Biochemist: The target is a DUF433 domain-containing protein from Cyanophyceae: MQLEDYFNFLAPNDIRLKGTRVGIETILYDFIHRARTPEEIAQTYPSLTLEQVYATILYYLHNKEAFSKYLADWLEWNHQQVKAQQLNPSPTAIRMRKLRAEQRKKINHAQVSSR

The starting antibody Fv, with heavy chain (HC) and light chain (LC) each numbered sequentially, is: VH: EVQLVESGGGLIQPGGSLRLSCVVSGFTISDNLMSWIRQAPGKGLEWVSVIWANGSTNYADSVKGRFTISRDSSQNTLYLQMNSLRAEDTAVYYCARDQRGLDAWGQGTLVTVSS VL: DIQMTQSPSPLSASVGDRVTITCQASQDVIKYLNWYQQKPGKAPKLLIHDASSLEAGVPSRFSGSGSGTDFTFTISSLQPEDIATYYCQQDVFYPGTFGGGTKVEIK

This is the structural model for those sequences.
């Protein structure tokens, strides 16, 4: 069994776990940048098995240089998508940001008063 | 050429059962994620169930315990067994290939649950 | 379950107008956001997967953007054949959830 057998290589910048729609960048971001354990990652994405998560991490560890561009390009794309929404928010987005901020304040006050 | 054809819809009394079929051509169902989606008359789309390539299944809470998704790889056919039907299950039921989005859909089959 | 909130609904516009539909997820769905078009009496059709990737054969006037919780679908110049209901859908968490839909009408 080859390690590459866990993945569908749809394009050079689009590598996904077989039997799922989850891209390897999703797992690697959580592992590298959010410092989540493989177990936490598998719990977050129910379509993934723990074996698939470990296979992705192992594949990354064997190919770090090749994946530095892959992950960097995805991180830049993601940043630009988020930034574009923040700079030109719809009226609904503005309302939802205000509601979430108000809800966070209510949750924080409730947590301070809980036993 | 990808084609999906649903059948098995009809009029049924509350508490009854129906089995929907979706015959697929142009791809192998056991190599893909397959989903059922429903749409009540005049309403929006609701995801119902998925079967993963490895045979695992997930269900919407509204149908869990009553509906069973299955497949027959030799017939290239997807099934939805619907038990204990309720009036709120009245909808057009679509089968769809589930990859990067639901990229191929059948024409739908109408299920009407009425006394 | 993740809630998907679409706006506006409904939407009326003139031919040639730029039309914008927004979709907000109740939690982070990363790039895993799809857009569908459904014309009356027809099955839905996937237009955009992964927030911004246009499906083959879909006219270039359709586009999508966003990541995380905030997503935008745009028709750059509305055509008469674009009368339809448009749905967003997240498909990274189960149950995979659709927005409530935005019916686009021509004035």
């Amino acid at each position: 069994m080859q390690l590459e057998d866990y993945f569908n290589f749809l394009a050079p910048n689009d590598i996904r776990l077989k039997g799922t729609r989850v891209g390897i960048e999703t797992i690697l971001y959580d592992f590298i940048h959010r410092a989540r354990t493989p177990e936490e990652i598998a719990q977050t994405y129910p379509s993934l098995t723990l074996e698939q998560v470990y296979a992705t991490i192992l594949y990354y560890l064997h190919n770090k240089e090749a994946f530095s561009k892959y992950l960097a390009d995805w991180l830049e794309w993601n940043h630009q998508q988020v930034k574009a929404q923040q700079l030109n928010p719809s009226p609904t987005a503005i309302r939802m940001r205000k509601l979430r901020a108000e809800q966070r304040k209510k949750i924080n006050h409730a947590q301070v008063s809980s036993r | 050429e990808v084609q999906l054809v649903e059948s098995g819809g009809g009029l049924i009394q509350p508490g009854g059962s129906l089995r929907l079929s979706c015959v697929v051509s142009g791809f192998t169902i056991s190599d893909n994620l397959m989903s059922w989606i429903r749409q009540a008359p005049g309403k929006g789309l609701e995801w119902v169930s998925v079967i993963w390539a490895n045979g695992s299944t997930n269900y919407a809470d509204s149908v869990k315990g009553r509906f069973t998704i299955s497949r027959d790889s030799s017939q290239n056919t997807l099934y939805l067994q619907m038990n204990s039907l309720r009036a709120e299950d009245t909808a057009v039921y679509y089968c769809a290939r589930d990859q990067r989005g639901l990229d191929a859909w059948g024409q739908g089959t109408l299920v009407t649950v009425s006394s | 379950d993740i809630q998907m909130t679409q706006s506006p609904s409904p939407l009326s516009a003139s031919v040639g107008d730029r039309v914008t539909i927004t979709c907000q997820a109740s939690q982070d769905v990363i790039k895993y956001l799809n857009w569908y078009q459904q014309k009356p009496g027809k099955a839905p059709k996937l237009l955009i997967h992964d927030a911004s990737s246009l499906e083959a054969g879909v006219p270039s006037r359709f586009s999508g953007s966003g990541s995380g919780t905030d997503f935008t679908f745009t028709i750059s110049s509305l055509q008469p054949e674009d009368i339809a209901t448009y749905y967003c859908q997240q498909d990274v968490f189960y149950p995979g959830t659709f927005g409530g839909g935005t019916k686009v009408e021509i004035k």

Structural biologist: Every structure and change in binding here is a prediction, not a measurement.

Biochemist: LC Y94 hydrogen-bonds to target R21. What does LC Y94→F do?

Structural biologist: The modelled interface deteriorates, so the starting design remains the template. Phenylalanine makes no lasting contact, which suggests that this position needs a polar group to engage the arginine.

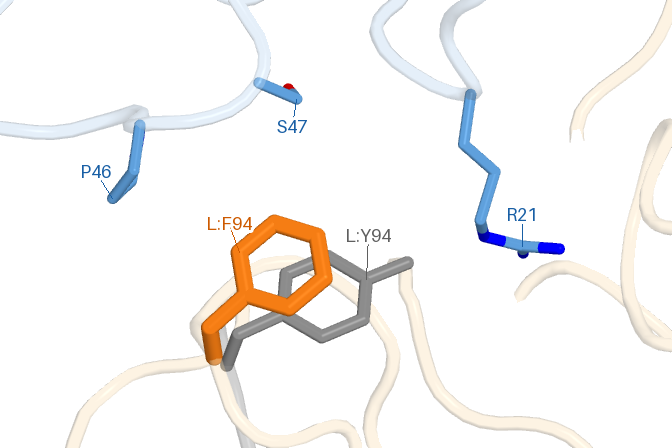
LC Y94→F near target R21, P46 and S47, with the old side chain gray, the new one orange and the target blue. In every panel, a dashed line is a polar contact in that particular model; the text goes by what most predictions agree on, which may be fewer bonds.

Biochemist: And HC R100→Y? The arginine lies against target L10 and R16 and forms a salt bridge with D14.

Structural biologist: It is predicted to boost binding greatly and becomes the template. Tyrosine rests against target L10, R16 and R21. The bridge to D14 goes, as does one between LC D28 and target R34, but adding a ring and removing a positive charge beside target R16 probably outweigh both.

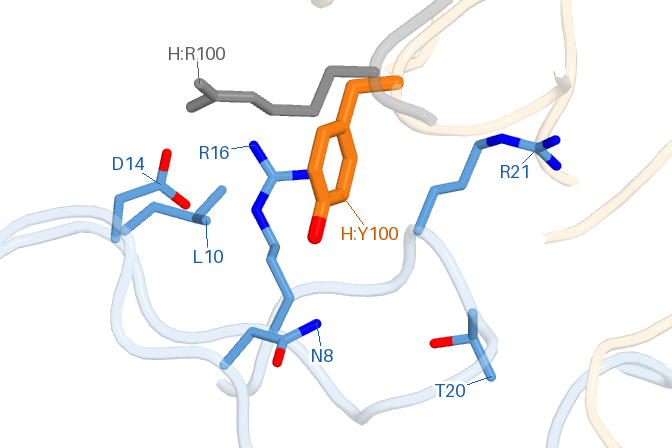
HC R100→Y among target L10, D14, R16 and R21.

Biochemist: What about HC A53→E + LC Y32→R? The alanine grazes target G19. The tyrosine contacts target R21, V22 and T26, hydrogen-bonding to T26 and the G23 backbone.

Structural biologist: The modelled interface deteriorates sharply, leaving no reliable pose. Losing such a well-connected tyrosine is a plausible cause, though either mutation could contribute.

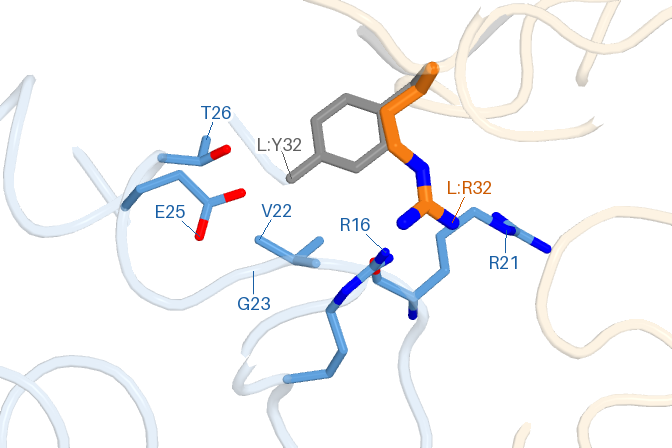
LC Y32→R, overlaid on the earlier pose, by target R21, V22, G23 and T26.

Biochemist: HC L33 contacts target G19, and LC S52 just reaches target W77. How does HC L33→Y + LC S52→N fare?

Structural biologist: The modelled interface improves, and both mutations enter the template. Tyrosine spans target G19, T20 and R21 and hydrogen-bonds to S47, while asparagine settles against target W77. HC W52 also picks up target P46. Fuller surface coverage probably helps, but the credit cannot be divided.

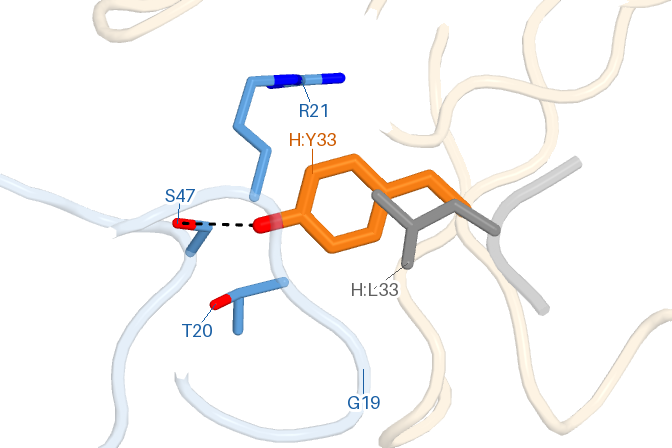
HC L33→Y beside target G19, T20, R21 and S47.

Biochemist: What happens with HC D98→N, where the aspartate forms a salt bridge with target R21?

Structural biologist: It is predicted to diminish binding severely, and no dependable complex emerges. Asparagine is similar in size but neutral, so the charge appears to matter.

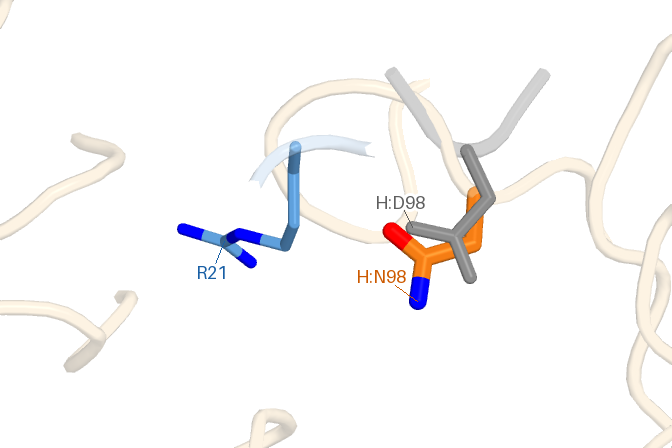
HC D98→N next to target R21.

Biochemist: Take HC W52→L + HC Y100→D. The tryptophan touches target P46 and S47, and the tyrosine touches target L10, R16 and R21.

Structural biologist: Here the modelled interface deteriorates badly, and the antibody's placement becomes uncertain. Two aromatic surfaces disappear together, likely costing packing that the smaller residues cannot replace.

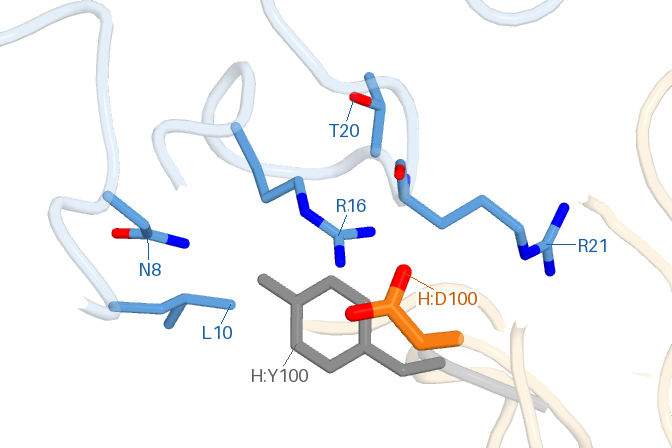
HC Y100→D, set on the earlier pose, near target L10, R16 and R21.

Biochemist: And HC D31→G + LC F93→S? The aspartate has no persistent partner, while the phenylalanine leans on target Y45.

Structural biologist: The pair is predicted to diminish binding greatly, with no trustworthy pose. Lost aromatic packing may explain it, although glycine could also loosen the HC loop.

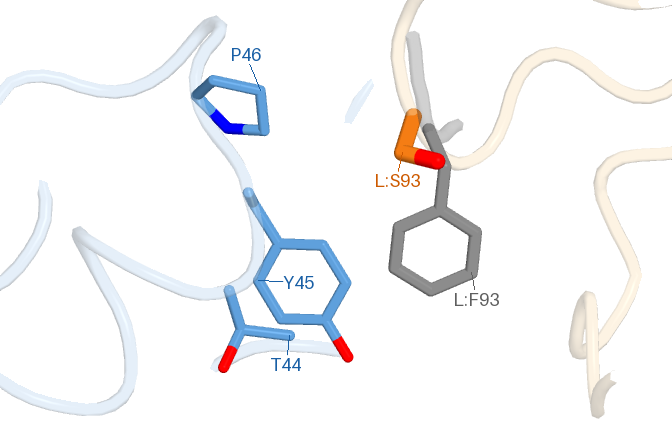
LC F93→S, overlaid on the earlier pose, beside target T44, Y45 and P46.

Biochemist: What of HC Y100→V + LC Y32→Q? The first ring covers target L10, R16 and R21; the second bonds to target G23 and T26.

Structural biologist: The modelled interface deteriorates steeply, and no clear arrangement remains. Presumably neither replacement reproduces a tyrosine's broad, flat contact, but their effects are entangled.

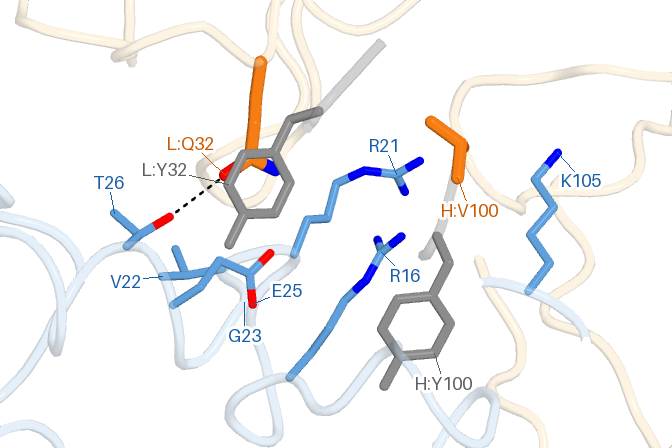
HC Y100→V + LC Y32→Q with target R16, R21, G23 and T26.

Biochemist: Target R21 makes a salt bridge with HC D98 and a hydrogen bond with LC Y94, which also touches target P46. What follows from HC D98→E + LC Y94→W?

Structural biologist: This variant is predicted to diminish binding drastically and cannot be placed with confidence. The charge is preserved, so the longer acid, the bulkier ring or both may upset the geometry around that arginine.

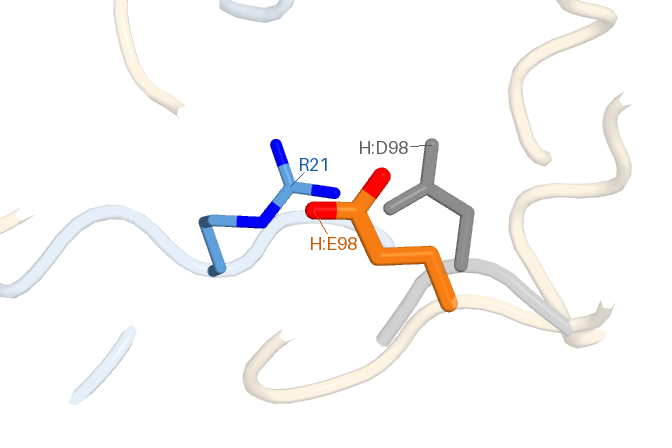
HC D98→E, superimposed on the earlier pose, by target R21.

Biochemist: How about HC D31→E, at a position with no regular target contact?

Structural biologist: Predicted binding is essentially unchanged, and the template stays. Glutamate finds no partner either, consistent with a site outside the interface. HC W52 loses its contact with target P46 at no evident cost.

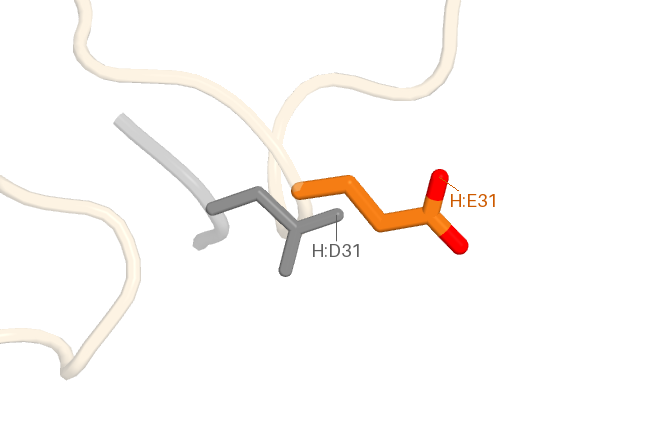
HC D31→E, with no target residue close enough to show.

Biochemist: HC A53 and HC G101 only brush target G19 and R21, respectively. What does HC A53→N + HC G101→R give?

Structural biologist: The modelled interface deteriorates severely, without a settled pose. The new arginine might crowd and repel target R21, though the asparagine's part is unknown.

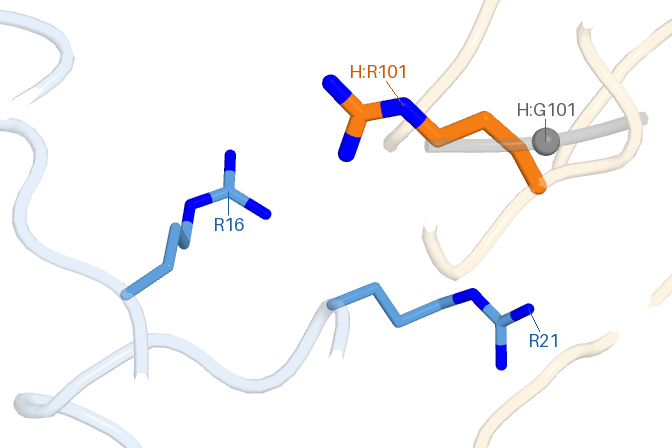
HC G101→R, placed on the earlier pose, near target R16 and R21.

Biochemist: And HC G101→H alone, at that same glycine by target R21?

Structural biologist: It too is predicted to diminish binding greatly, with no reliable complex. Histidine is mostly neutral, so the shared problem may be bulk, or a loop shape that needs glycine.

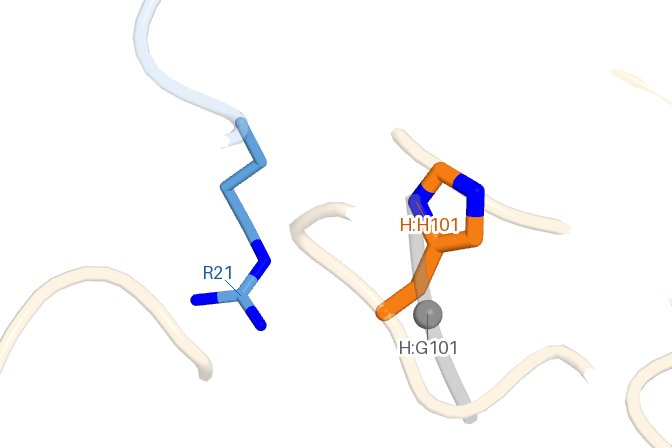
HC G101→H, overlaid on the earlier pose, beside target R21.

Biochemist: Consider LC I30→M + LC Y32→F. The isoleucine sits against target T26 and W74, and the tyrosine hydrogen-bonds to target G23 and T26.

Structural biologist: The modelled interface deteriorates sharply, leaving the pose unresolved. The missing hydroxyl is one suspect, and the more flexible methionine is another.

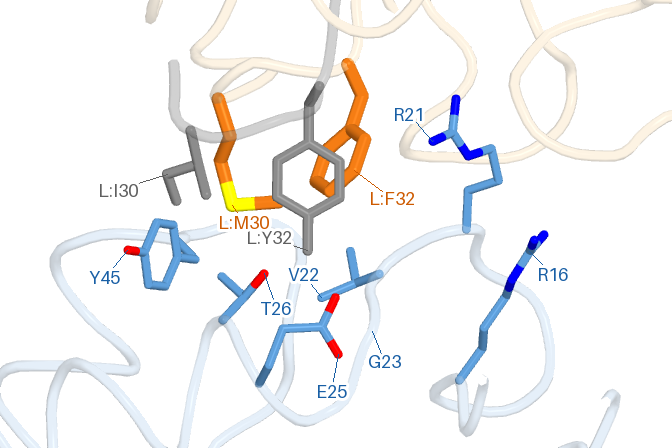
LC I30→M + LC Y32→F near target V22, G23, T26 and Y45.

Biochemist: What does LC Y32→F do by itself, at that G23 and T26 site on the target?

Structural biologist: That alone is predicted to diminish binding greatly, again with no convincing pose. Since the ring survives, the hydroxyl's hydrogen bonds look essential. Their loss could also account for the earlier pairs that replace this tyrosine.

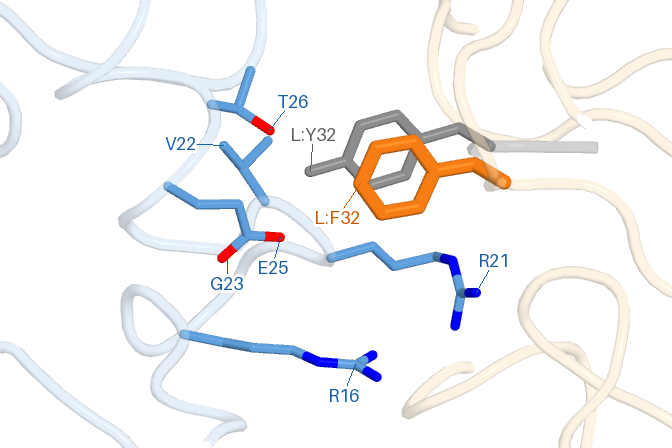
LC Y32→F beside target R21, V22, G23 and T26.

Biochemist: And HC Y33→H + LC D28→L? In this template the tyrosine covers target G19 through R21 and bonds to S47, while the aspartate again pairs with target R34.

Structural biologist: The modelled interface deteriorates heavily, and the new contacts are too uncertain to describe. Either the smaller ring or the lost salt bridge could be responsible.

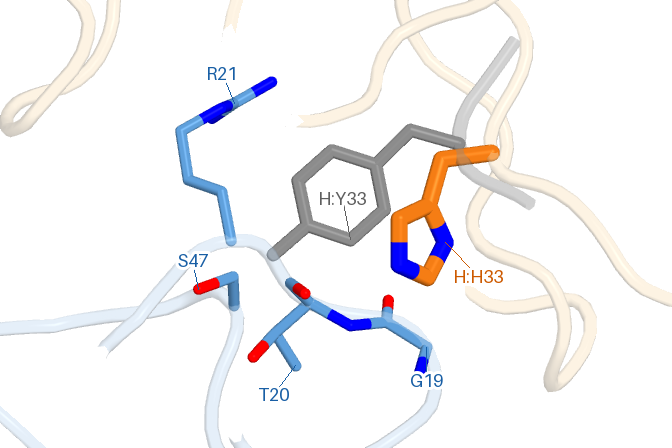
HC Y33→H, set on the earlier pose, by target G19, T20, R21 and S47.

Biochemist: What about LC V92→I + LC Y94→E? The valine touches target Y45; the tyrosine bonds to target R21 and contacts P46.

Structural biologist: Together they are predicted to boost binding, and both join the template. Isoleucine keeps the contact with target Y45, glutamate forms a salt bridge with target R21, and HC Y33 gains a hydrogen bond to that arginine's backbone. The charge pairing is a likely reason, fitting the earlier loss with phenylalanine here, but isoleucine may contribute too.

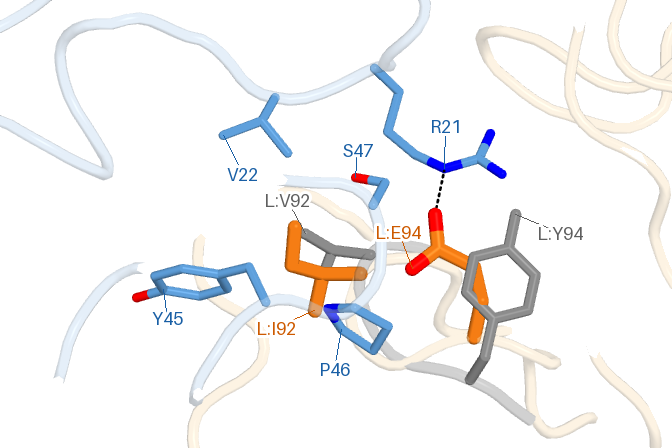
LC V92→I + LC Y94→E near target R21, Y45 and P46, with the old binder overlaid on the new pose.

Biochemist: HC Q99 makes a backbone hydrogen bond with target R21. How does HC Q99→E turn out?

Structural biologist: The modelled interface holds about level, so the template keeps glutamine. Glutamate has no stable contact, which suggests that an acid near target R21 helps only when positioned to meet it.

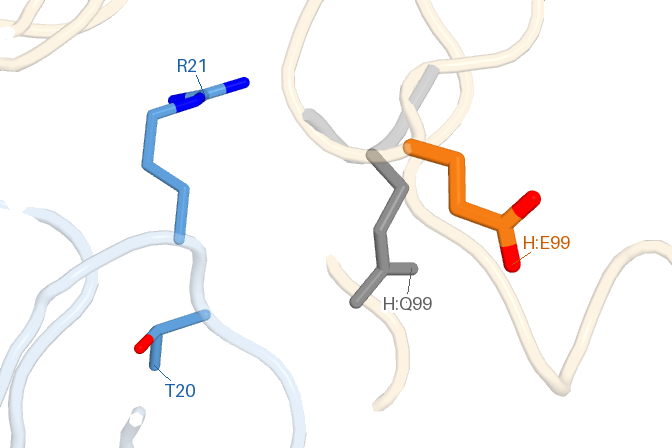
HC Q99→E near target T20 and R21.

Biochemist: And HC Y100→K + LC D91→S? The tyrosine lies on target L10, R16 and R21. The aspartate holds target R21 through packing, a backbone hydrogen bond and a salt bridge.

Structural biologist: They are predicted to diminish binding sharply. Lysine pairs with target D14 but brings positive charge back against R16. Serine keeps the packing and backbone bond without the salt bridge, and LC Y32 loses contact with target R21. Both mutations probably worsen the charge match.

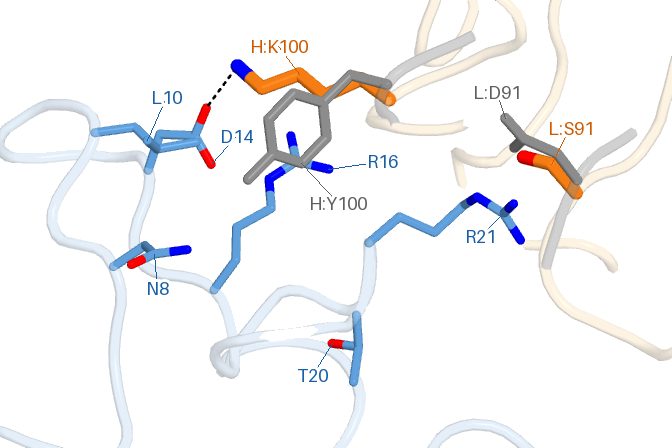
HC Y100→K + LC D91→S among target L10, D14, R16 and R21.

Biochemist: Which design comes out best overall?

Structural biologist: The one carrying HC L33→Y + HC R100→Y + LC S52→N + LC V92→I + LC Y94→E. Its modelled interface improves greatly over the start, and its pose is predicted with confidence: VH: EVQLVESGGGLIQPGGSLRLSCVVSGFTISDNYMSWIRQAPGKGLEWVSVIWANGSTNYADSVKGRFTISRDSSQNTLYLQMNSLRAEDTAVYYCARDQYGLDAWGQGTLVTVSS VL: DIQMTQSPSPLSASVGDRVTITCQASQDVIKYLNWYQQKPGKAPKLLIHDANSLEAGVPSRFSGSGSGTDFTFTISSLQPEDIATYYCQQDIFEPGTFGGGTKVEIK

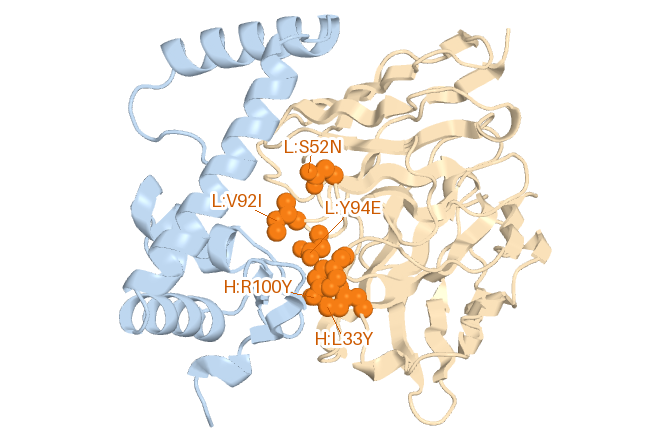
The final complex, with the target pale blue, the binder pale orange and the mutated side chains as orange spheres.

Biochemist: So what does this target want from a binder?

Structural biologist: The predictions favor well-placed acids around target R21, namely HC D98, LC D91 and LC E94. They also favor tyrosines nearby: LC Y32 bonding to target G23 and T26, HC Y100 covering target L10 and R16, and HC Y33 lying along target G19 through R21. Hydrophobic LC I92 and LC F93 meet target Y45. The LC framework adds polar contacts to target N78, Q81, Q85 and R97, though no variant tests those.

The predictions argue against removing the LC Y32 hydroxyl, neutralizing the acids around target R21 or enlarging HC G101. Positive charge at HC position 100 also looks unfavorable, as does, less certainly, trading the interface's other aromatic rings for smaller side chains.